The target was ribonuclease H, with this sequence: MKKVSIYTDGACSGNPGDGGWGAILIYGNHEKEVSGFEKDTTNNRMELVAAINALKMLKEPCEVDLYSDSAYLVNGFLQNWVEKWKKNGWKTSNKEEVKNMELWQELDRLSNIHKIRWIKVKGHSDNEYNNRCDKLATDEIKKNSKK

The starting binder was an antibody Fv: VH: EVQLQQSGAELVKPGASVKLSCTASGFTFTYSAIHWVKQRPEQGLEWIGRIIIRNGDTKYDPKFQGKATITADTSSNTAYLQLSSLTSEDTAVYYCARMDFLDYWGQGTTLTVSS VL: DIVLTQSQKFMSTSVGDRVSVTCKASQNVNIFLAWYQQKPGQSPKALIYSVSIRHSGVPDRFTGSGSGTDFTLTISNVQSEDLAEYFCQQYNIDLYTFGGGTKLEIK

Predicted starting complex, target first:
Amino acid sequence: MKKVSIYTDGACSGNPGDGGWGAILIYGNHEKEVSGFEKDTTNNRMELVAAINALKMLKEPCEVDLYSDSAYLVNGFLQNWVEKWKKNGWKTSNKEEVKNMELWQELDRLSNIHKIRWIKVKGHSDNEYNNRCDKLATDEIKKNSKK
Amino acid sequence: EVQLQQSGAELVKPGASVKLSCTASGFTFTYSAIHWVKQRPEQGLEWIGRIIIRNGDTKYDPKFQGKATITADTSSNTAYLQLSSLTSEDTAVYYCARMDFLDYWGQGTTLTVSS
Amino acid sequence: DIVLTQSQKFMSTSVGDRVSVTCKASQNVNIFLAWYQQKPGQSPKALIYSVSIRHSGVPDRFTGSGSGTDFTLTISNVQSEDLAEYFCQQYNIDLYTFGGGTKLEIK
């Protein structure tokens, strides 16, 4: 299997508000940047979307190191939230539907195609790739917002 | 080299069942998804459903629920499409393809349902 | 369900021309739009994924564009071997769907 490094970041100008997402896929000496915009969204939603869209760019099953500054995204897998939700029908402890359920289900599907290691990074500091992803996301908001 | 080799043409009677096969080579089958697509000359391409090989999870278009059953055998790198209660509407070419954007397609299996 | 509409069911063109095949989605499919070519008597062949990225071996004269709900496959400098049916497909959400197809005839 090919080994790929992926950096992702989401941004939102409110909660809810205009959102952007950015990702960088790295294979050997090759890099690919991808980004997008979404209206009326949240920061947590954009973090999930960034990861989903980056993984969907892969042409074949890969071993993936996925770097994100989002505890929300990373803990879905490292703290087994997704596995618990699958067992309980996608309900919270208050028996309400899990927020962003459709996005979590898509991430679960992708994690059964690719071999993913979820790696938490510190955002907005010394990680150059994470900072580039943040800029991709915020630039999408600037470009596509009507203010 | 990625290949999806499908089973040969089938001629079956209405009301019967049939099981079509799709054998994969040239990639890691366990870490993949196999999709099935129906084609009739005037109806274009219709997505039937897919299976995630690693965990056996399936998803079907509602039009094919109860009609189609998708399974896989990791020991033989083979995915299967079973079609039940066959009618003339099931006469078609059936393709298997891999991954979400269907980058590689099998050669197709012609199914004819005729009395 | 996301419906993909290819409003042009048939198109006729000449070698050397430029032709555009359109695909409209009933909902936003983000960048997860693919194009397929099916020549008479053959299986579909993948042309483009993620709106604009060509699969390996696909000639540069095939280009994809668009975003969200409106997508276009453009064939520049049409060749006689481009006689085929062209399908769009979305893979943004499970329950993947195809467009109805556009048959391209070469005069």

The site lay mostly on helices, with neighbouring loops and strands. The heavy chain (HC) met the target around Arg109 and Asn112, while the light chain (LC) covered Asn53, Lys56 and Met57, and both reached Lys59. Binder residues always carry HC or LC here, and the rest belong to the target. Numbering runs sequentially along each chain and follows no antibody scheme. All the structures and binding effects were inferred by computation, and none was observed in an experiment.

We began in CDR-H2 with HC p.Ile52Val, and the predicted affinity rose sharply. The isoleucine had rested against Arg109, and the valine, one carbon smaller, reached both Arg109 and Asn112. Elsewhere, HC Tyr31 picked up Lys115, and LC Asp94 traded an unfavourable neighbour, Glu106, for another, Glu102. The smaller side chain may have let the loop settle more closely on the helix. This design became the current lead.

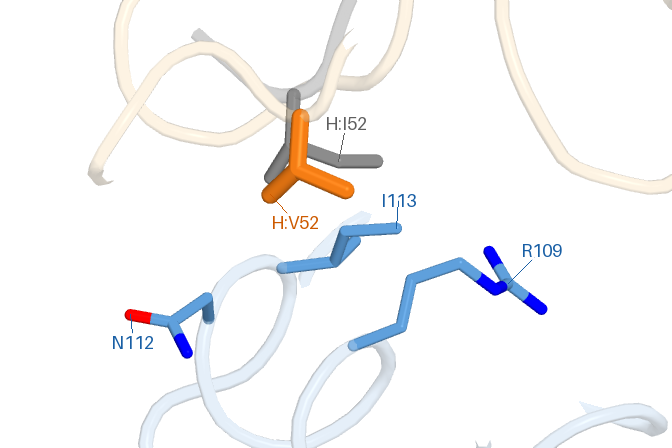
HC p.Ile52Val is shown with the old side chain in gray, the new one in orange, and target Arg109, Asn112 and Ile113 in blue. These views use one predicted model apiece and draw its polar contacts as dashes; the text follows the consensus of the predictions, so the two can differ.

With LC p.Ile31Leu added in CDR-L1, the modelled complex seemed more tightly bound. Isoleucine had only grazed Val34 and Met57, whereas leucine, branching farther from the backbone, settled against Val34. HC Asp100 also gained a salt bridge to Lys56, and LC Asp94 no longer sat near Glu102, although LC Asn92 lost its backbone hydrogen bond to Lys56. A better hydrophobic fit probably contributed, and the mutation was carried forward.

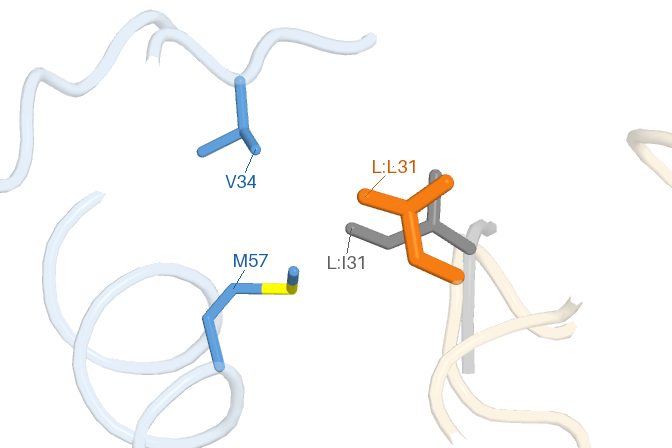
LC p.Ile31Leu is shown beside target Val34 and Met57.

In this binder, HC p.Arg54Gln greatly reduced predicted binding. Both the arginine and the glutamine lay against Asn112 from CDR-H2, so the contacts did not explain the drop. Arginine's length or charge may have mattered, and it stayed.

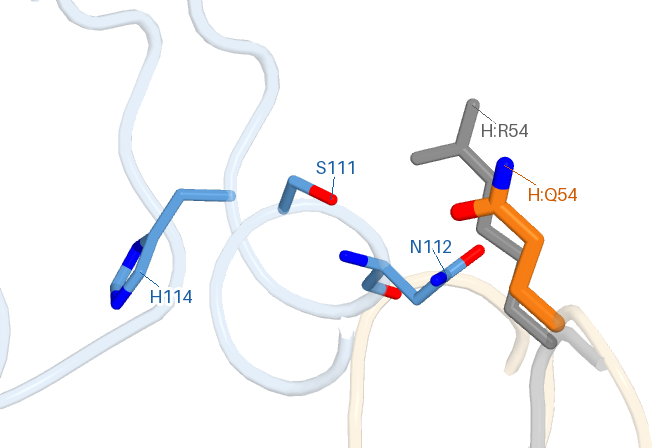
HC p.Arg54Gln is shown with target Ser111, Asn112 and His114.

Computed affinity after LC p.Ile93Gln stood below that of the current lead. In the lead, this CDR-L3 isoleucine leaned on Glu106, whose side chain offers nonpolar carbons as well as a charge. Glutamine found no lasting partner, and the salt bridge from HC Asp100 to Lys56 disappeared. Losing a contact without replacing it was a plausible cause.

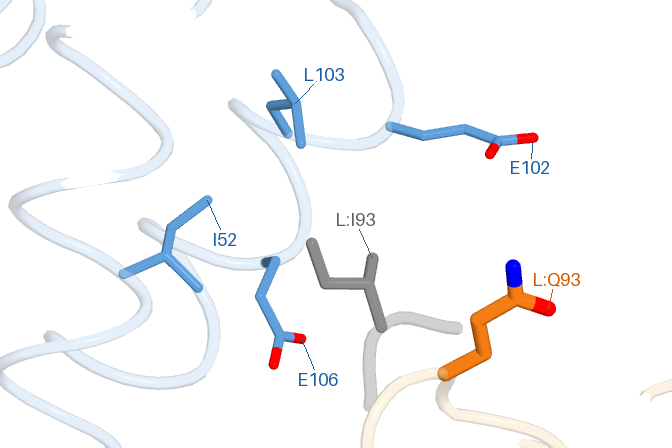
LC p.Ile93Gln is shown among target Ile52, Glu102, Leu103 and Glu106.

Benchmarked against the current lead, the LC p.Tyr49Trp design ranked higher for predicted binding. From this framework position, tyrosine had contacted Lys59 alone. Tryptophan spread across Met57, Leu58 and Lys59, where a helix gives way to a loop. Its larger ring system presumably covered more of that surface, including the hydrocarbon stem of the lysine. It joined HC Val52 and LC Leu31 in the current lead.

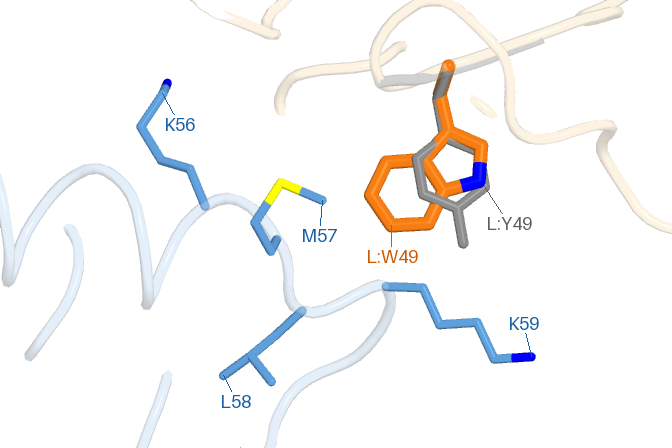
LC p.Tyr49Trp is shown against target Lys56, Met57, Leu58 and Lys59.

With LC p.Leu31Arg, the expected affinity fell steeply. In the current lead, the leucine nestled against both Val34 and Met57. The arginine design could not be placed on the target with confidence, so its contacts were unknown. A long, charged side chain would probably sit badly on such a greasy patch.

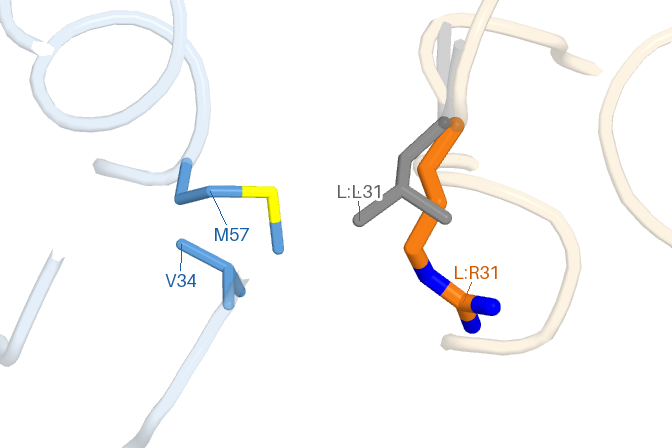
LC p.Leu31Arg is shown near target Val34 and Met57, with the variant laid onto the earlier design's pose.

With HC p.Phe101Asp in CDR-H3, the modelled complex seemed about as tightly bound as before. Phenylalanine had lain against Lys59, while aspartate made no stable contact, not even a salt bridge to that lysine. The ring apparently contributed little, perhaps because LC Trp49 also covered Lys59. With nothing gained, phenylalanine remained.

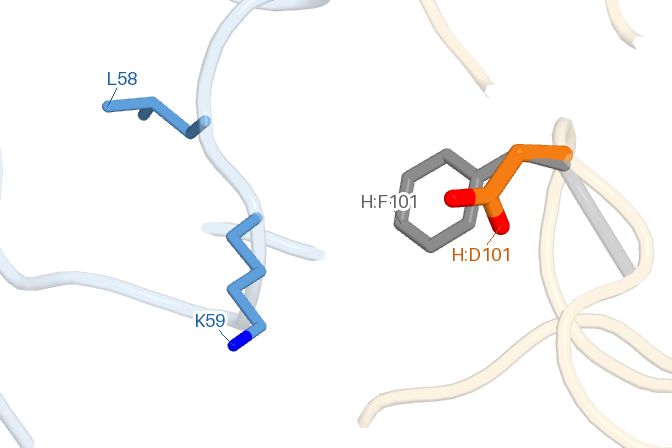
HC p.Phe101Asp is shown near target Leu58 and Lys59.

Back in CDR-H2, HC p.Asn55Leu reduced predicted binding. Leucine touched Asn112 as asparagine had, but HC Arg50 slipped off Arg109, LC Leu31 left Met57, and HC Asp100 lost its bridge to Lys56. LC Asn92 regained its backbone hydrogen bond. A bulkier nonpolar group beside the polar Asn112 may have nudged the whole interface.

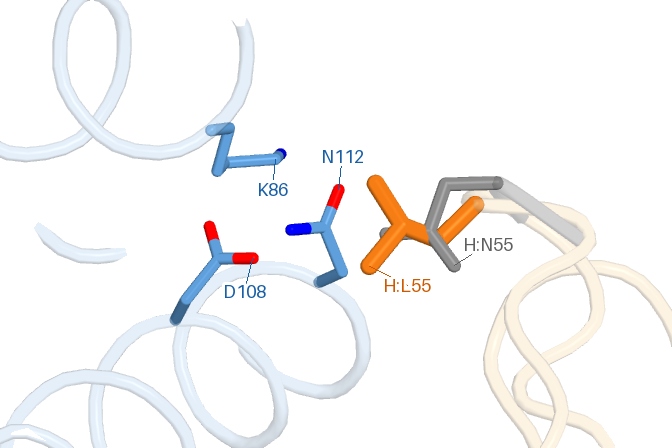
HC p.Asn55Leu is shown with target Lys86, Asp108 and Asn112.

Predicted affinity after LC p.Phe32Leu stood far below that of the current lead. The CDR-L1 phenylalanine had spanned Asn53 and Lys56, which sit about a helical turn apart. Leucine kept only Lys56, and its neighbour LC Leu31 lost Met57. Hydrophobicity alone was evidently not enough, and the broad, flat ring was probably what bridged that turn.

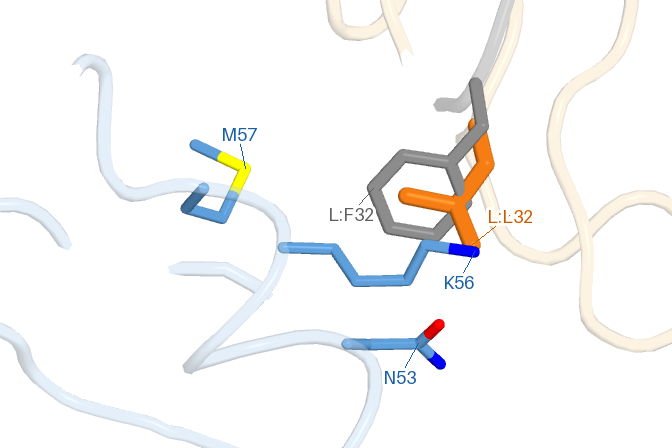
LC p.Phe32Leu is shown beside target Asn53, Lys56 and Met57.

Set against the current lead, the HC p.Arg54Val design ranked much lower for predicted binding. Valine still reached Asn112, but the adjacent HC Asn55 no longer did, and LC Leu31 came away from Met57. As with glutamine, simply touching Asn112 did not appear to replace what arginine supplied.

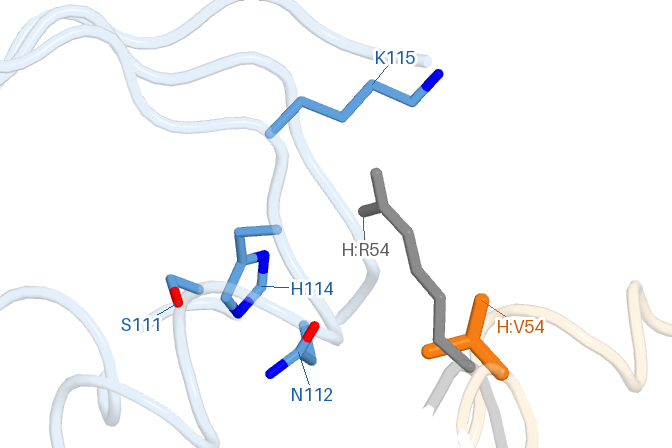
HC p.Arg54Val is shown with target Ser111, Asn112, His114 and Lys115.

With LC p.Ile93Arg, the computed affinity stayed roughly where it was. Isoleucine in the current lead contacted the target's Ile52 and Glu106. Arginine lay against Leu103 instead and came near the like-charged Arg45, while HC Arg50 lost its packing on Arg109. Unlike glutamine, it had found a substitute contact, which may have offset the costs. Isoleucine was retained.

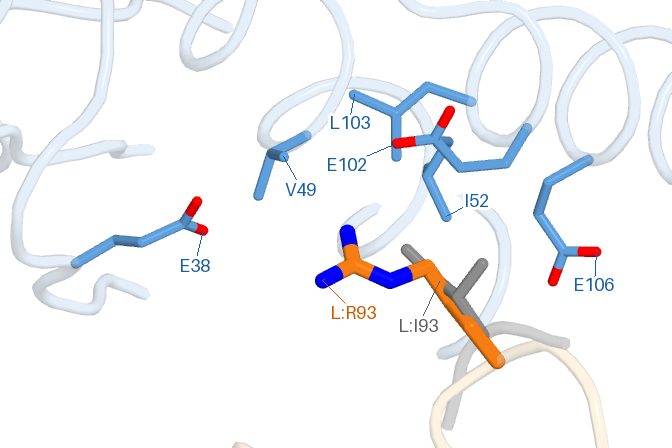
LC p.Ile93Arg is shown among target Glu38, Val49, Ile52, Glu102, Leu103 and Glu106.

With LC p.Asn92Trp, one position earlier, the predicted complex seemed about as tightly bound as the current lead. Asparagine had merely brushed Lys56. Tryptophan covered the target's Ile52, Asn53 and Lys56 and made a backbone hydrogen bond to the lysine. The contacts left it unclear why this richer interface brought no benefit, and the mutation was not kept.

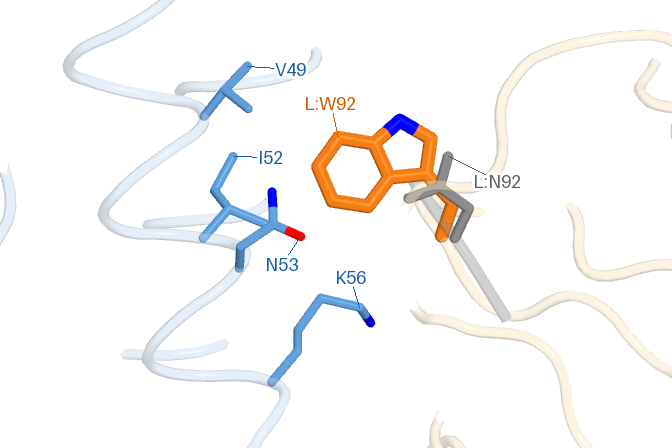
LC p.Asn92Trp is shown against target Val49, Ile52, Asn53 and Lys56.

In this binder, HC p.Asn55Ser left predicted binding essentially unaltered. Serine preserved the contact with Asn112. As in the HC Leu55 design, the bridge from HC Asp100 to Lys56 and the contact of LC Leu31 with Met57 vanished, while the LC Asn92 hydrogen bond returned. Those shifts alone were therefore unlikely to explain leucine's penalty. The position seemed to prefer a small polar residue, and asparagine stayed.

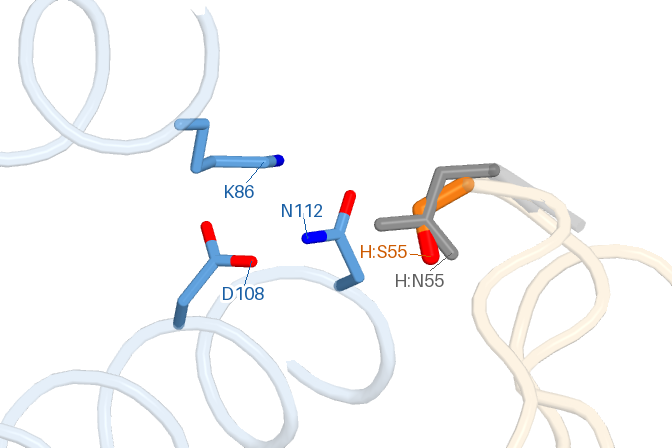
HC p.Asn55Ser is shown with target Lys86, Asp108 and Asn112.

Expected affinity after LC p.Tyr91Arg stood well beneath that of the current lead, a large drop. Arginine kept this CDR-L3 position's backbone hydrogen bond to Lys56 and added a bond to the lysine's own backbone. HC Met99 gained Pro61, HC Phe101 gained Leu58, and LC Asn92 bonded to Lys56. However, HC Asp100 moved away from both Lys56 and Glu106, and LC Leu31 lost Met57. Replacing an aromatic ring with a positive charge beside a lysine may have cost more than the new contacts repaid.

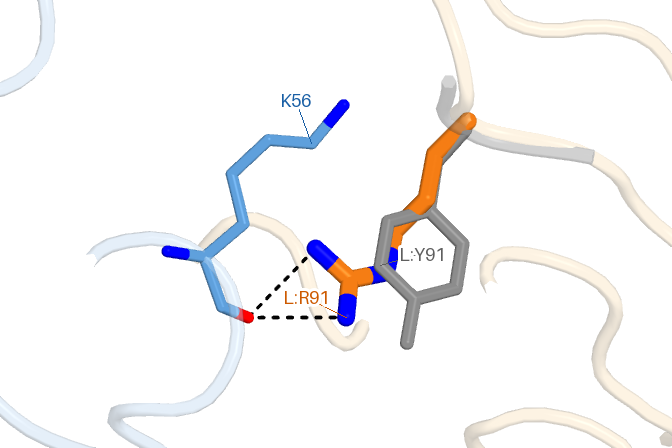
LC p.Tyr91Arg is shown beside target Lys56.

Compared with the current lead, the LC p.Leu31Val design ranked lower for predicted binding. Valine lost Val34 and only skimmed Met57, and at Lys56 the HC Asp100 bridge again gave way to the LC Asn92 hydrogen bond. Like the original isoleucine, valine branches close to the backbone, and it seemed to lack the reach for this patch.

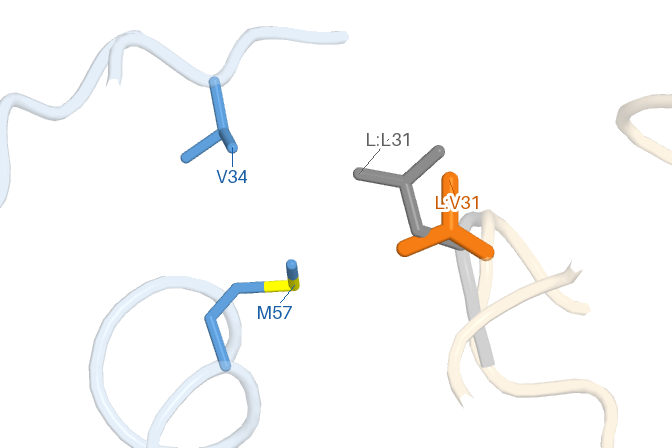
LC p.Leu31Val is shown beside target Val34 and Met57.

With HC p.Arg54Gly, the predicted affinity fell. Removing the side chain ended the contact with Asn112. HC Asp57 drew near the like-charged Asp108, LC Leu31 lost Met57, and LC Asn92 recovered its hydrogen bond. Yet glycine cost less than glutamine or valine, which had both kept the Asn112 contact, so that contact could not account for the preference for arginine.

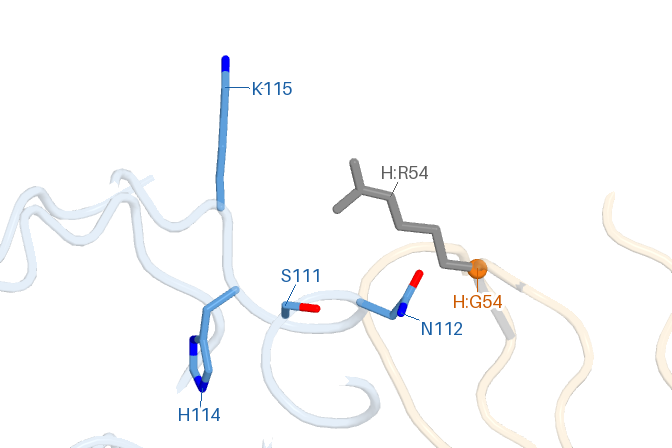
HC p.Arg54Gly is shown with target Ser111, Asn112, His114 and Lys115.

The best design overall thus carried HC p.Ile52Val, LC p.Ile31Leu and LC p.Tyr49Trp. Its predicted binding was far better than that of the starting antibody, and its interface was modelled with confidence.

Its sequence was: VH: EVQLQQSGAELVKPGASVKLSCTASGFTFTYSAIHWVKQRPEQGLEWIGRIVIRNGDTKYDPKFQGKATITADTSSNTAYLQLSSLTSEDTAVYYCARMDFLDYWGQGTTLTVSS VL: DIVLTQSQKFMSTSVGDRVSVTCKASQNVNLFLAWYQQKPGQSPKALIWSVSIRHSGVPDRFTGSGSGTDFTLTISNVQSEDLAEYFCQQYNIDLYTFGGGTKLEIK

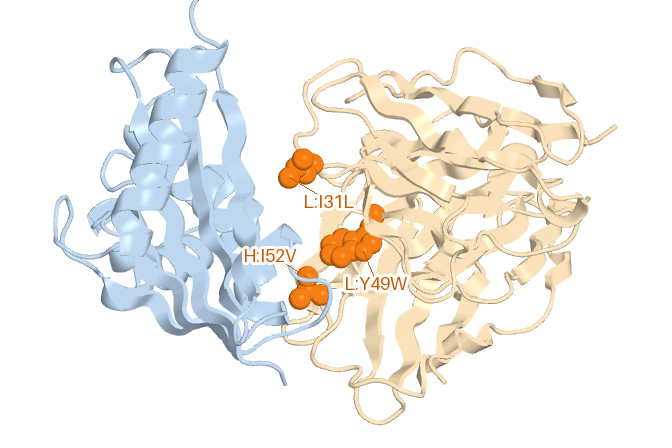
The whole final complex is shown with the target in pale blue, the binder in pale orange, and the side chains that differ from the start as orange spheres.

So what did this target want from a binder? Around Asn53 to Lys59, the predictions favoured well-fitted hydrophobic and aromatic side chains: LC Leu31 on Val34 and Met57, LC Phe32 across Asn53 and Lys56, LC Trp49 over Met57 to Lys59, and LC Tyr91 beside Lys56. At Arg109 and Asn112, they favoured a compact valine at HC 52, arginine at HC 54, and a small polar residue at HC 55. HC Asp100 paired with Arg109 and Lys56, although the Lys56 bridge could be lost without a predicted penalty. LC 93 accepted isoleucine or arginine, each of which found something to lean on, while LC 92 and HC 101 tolerated the changes tried.

The predictions argued against arginine at LC 31 or LC 91, a shorter side chain at LC 31, leucine at LC 32 or HC 55, glutamine at LC 93, and every tested replacement of HC Arg54. They favoured a side chain whose shape and charge suited its patch over one that merely added contacts.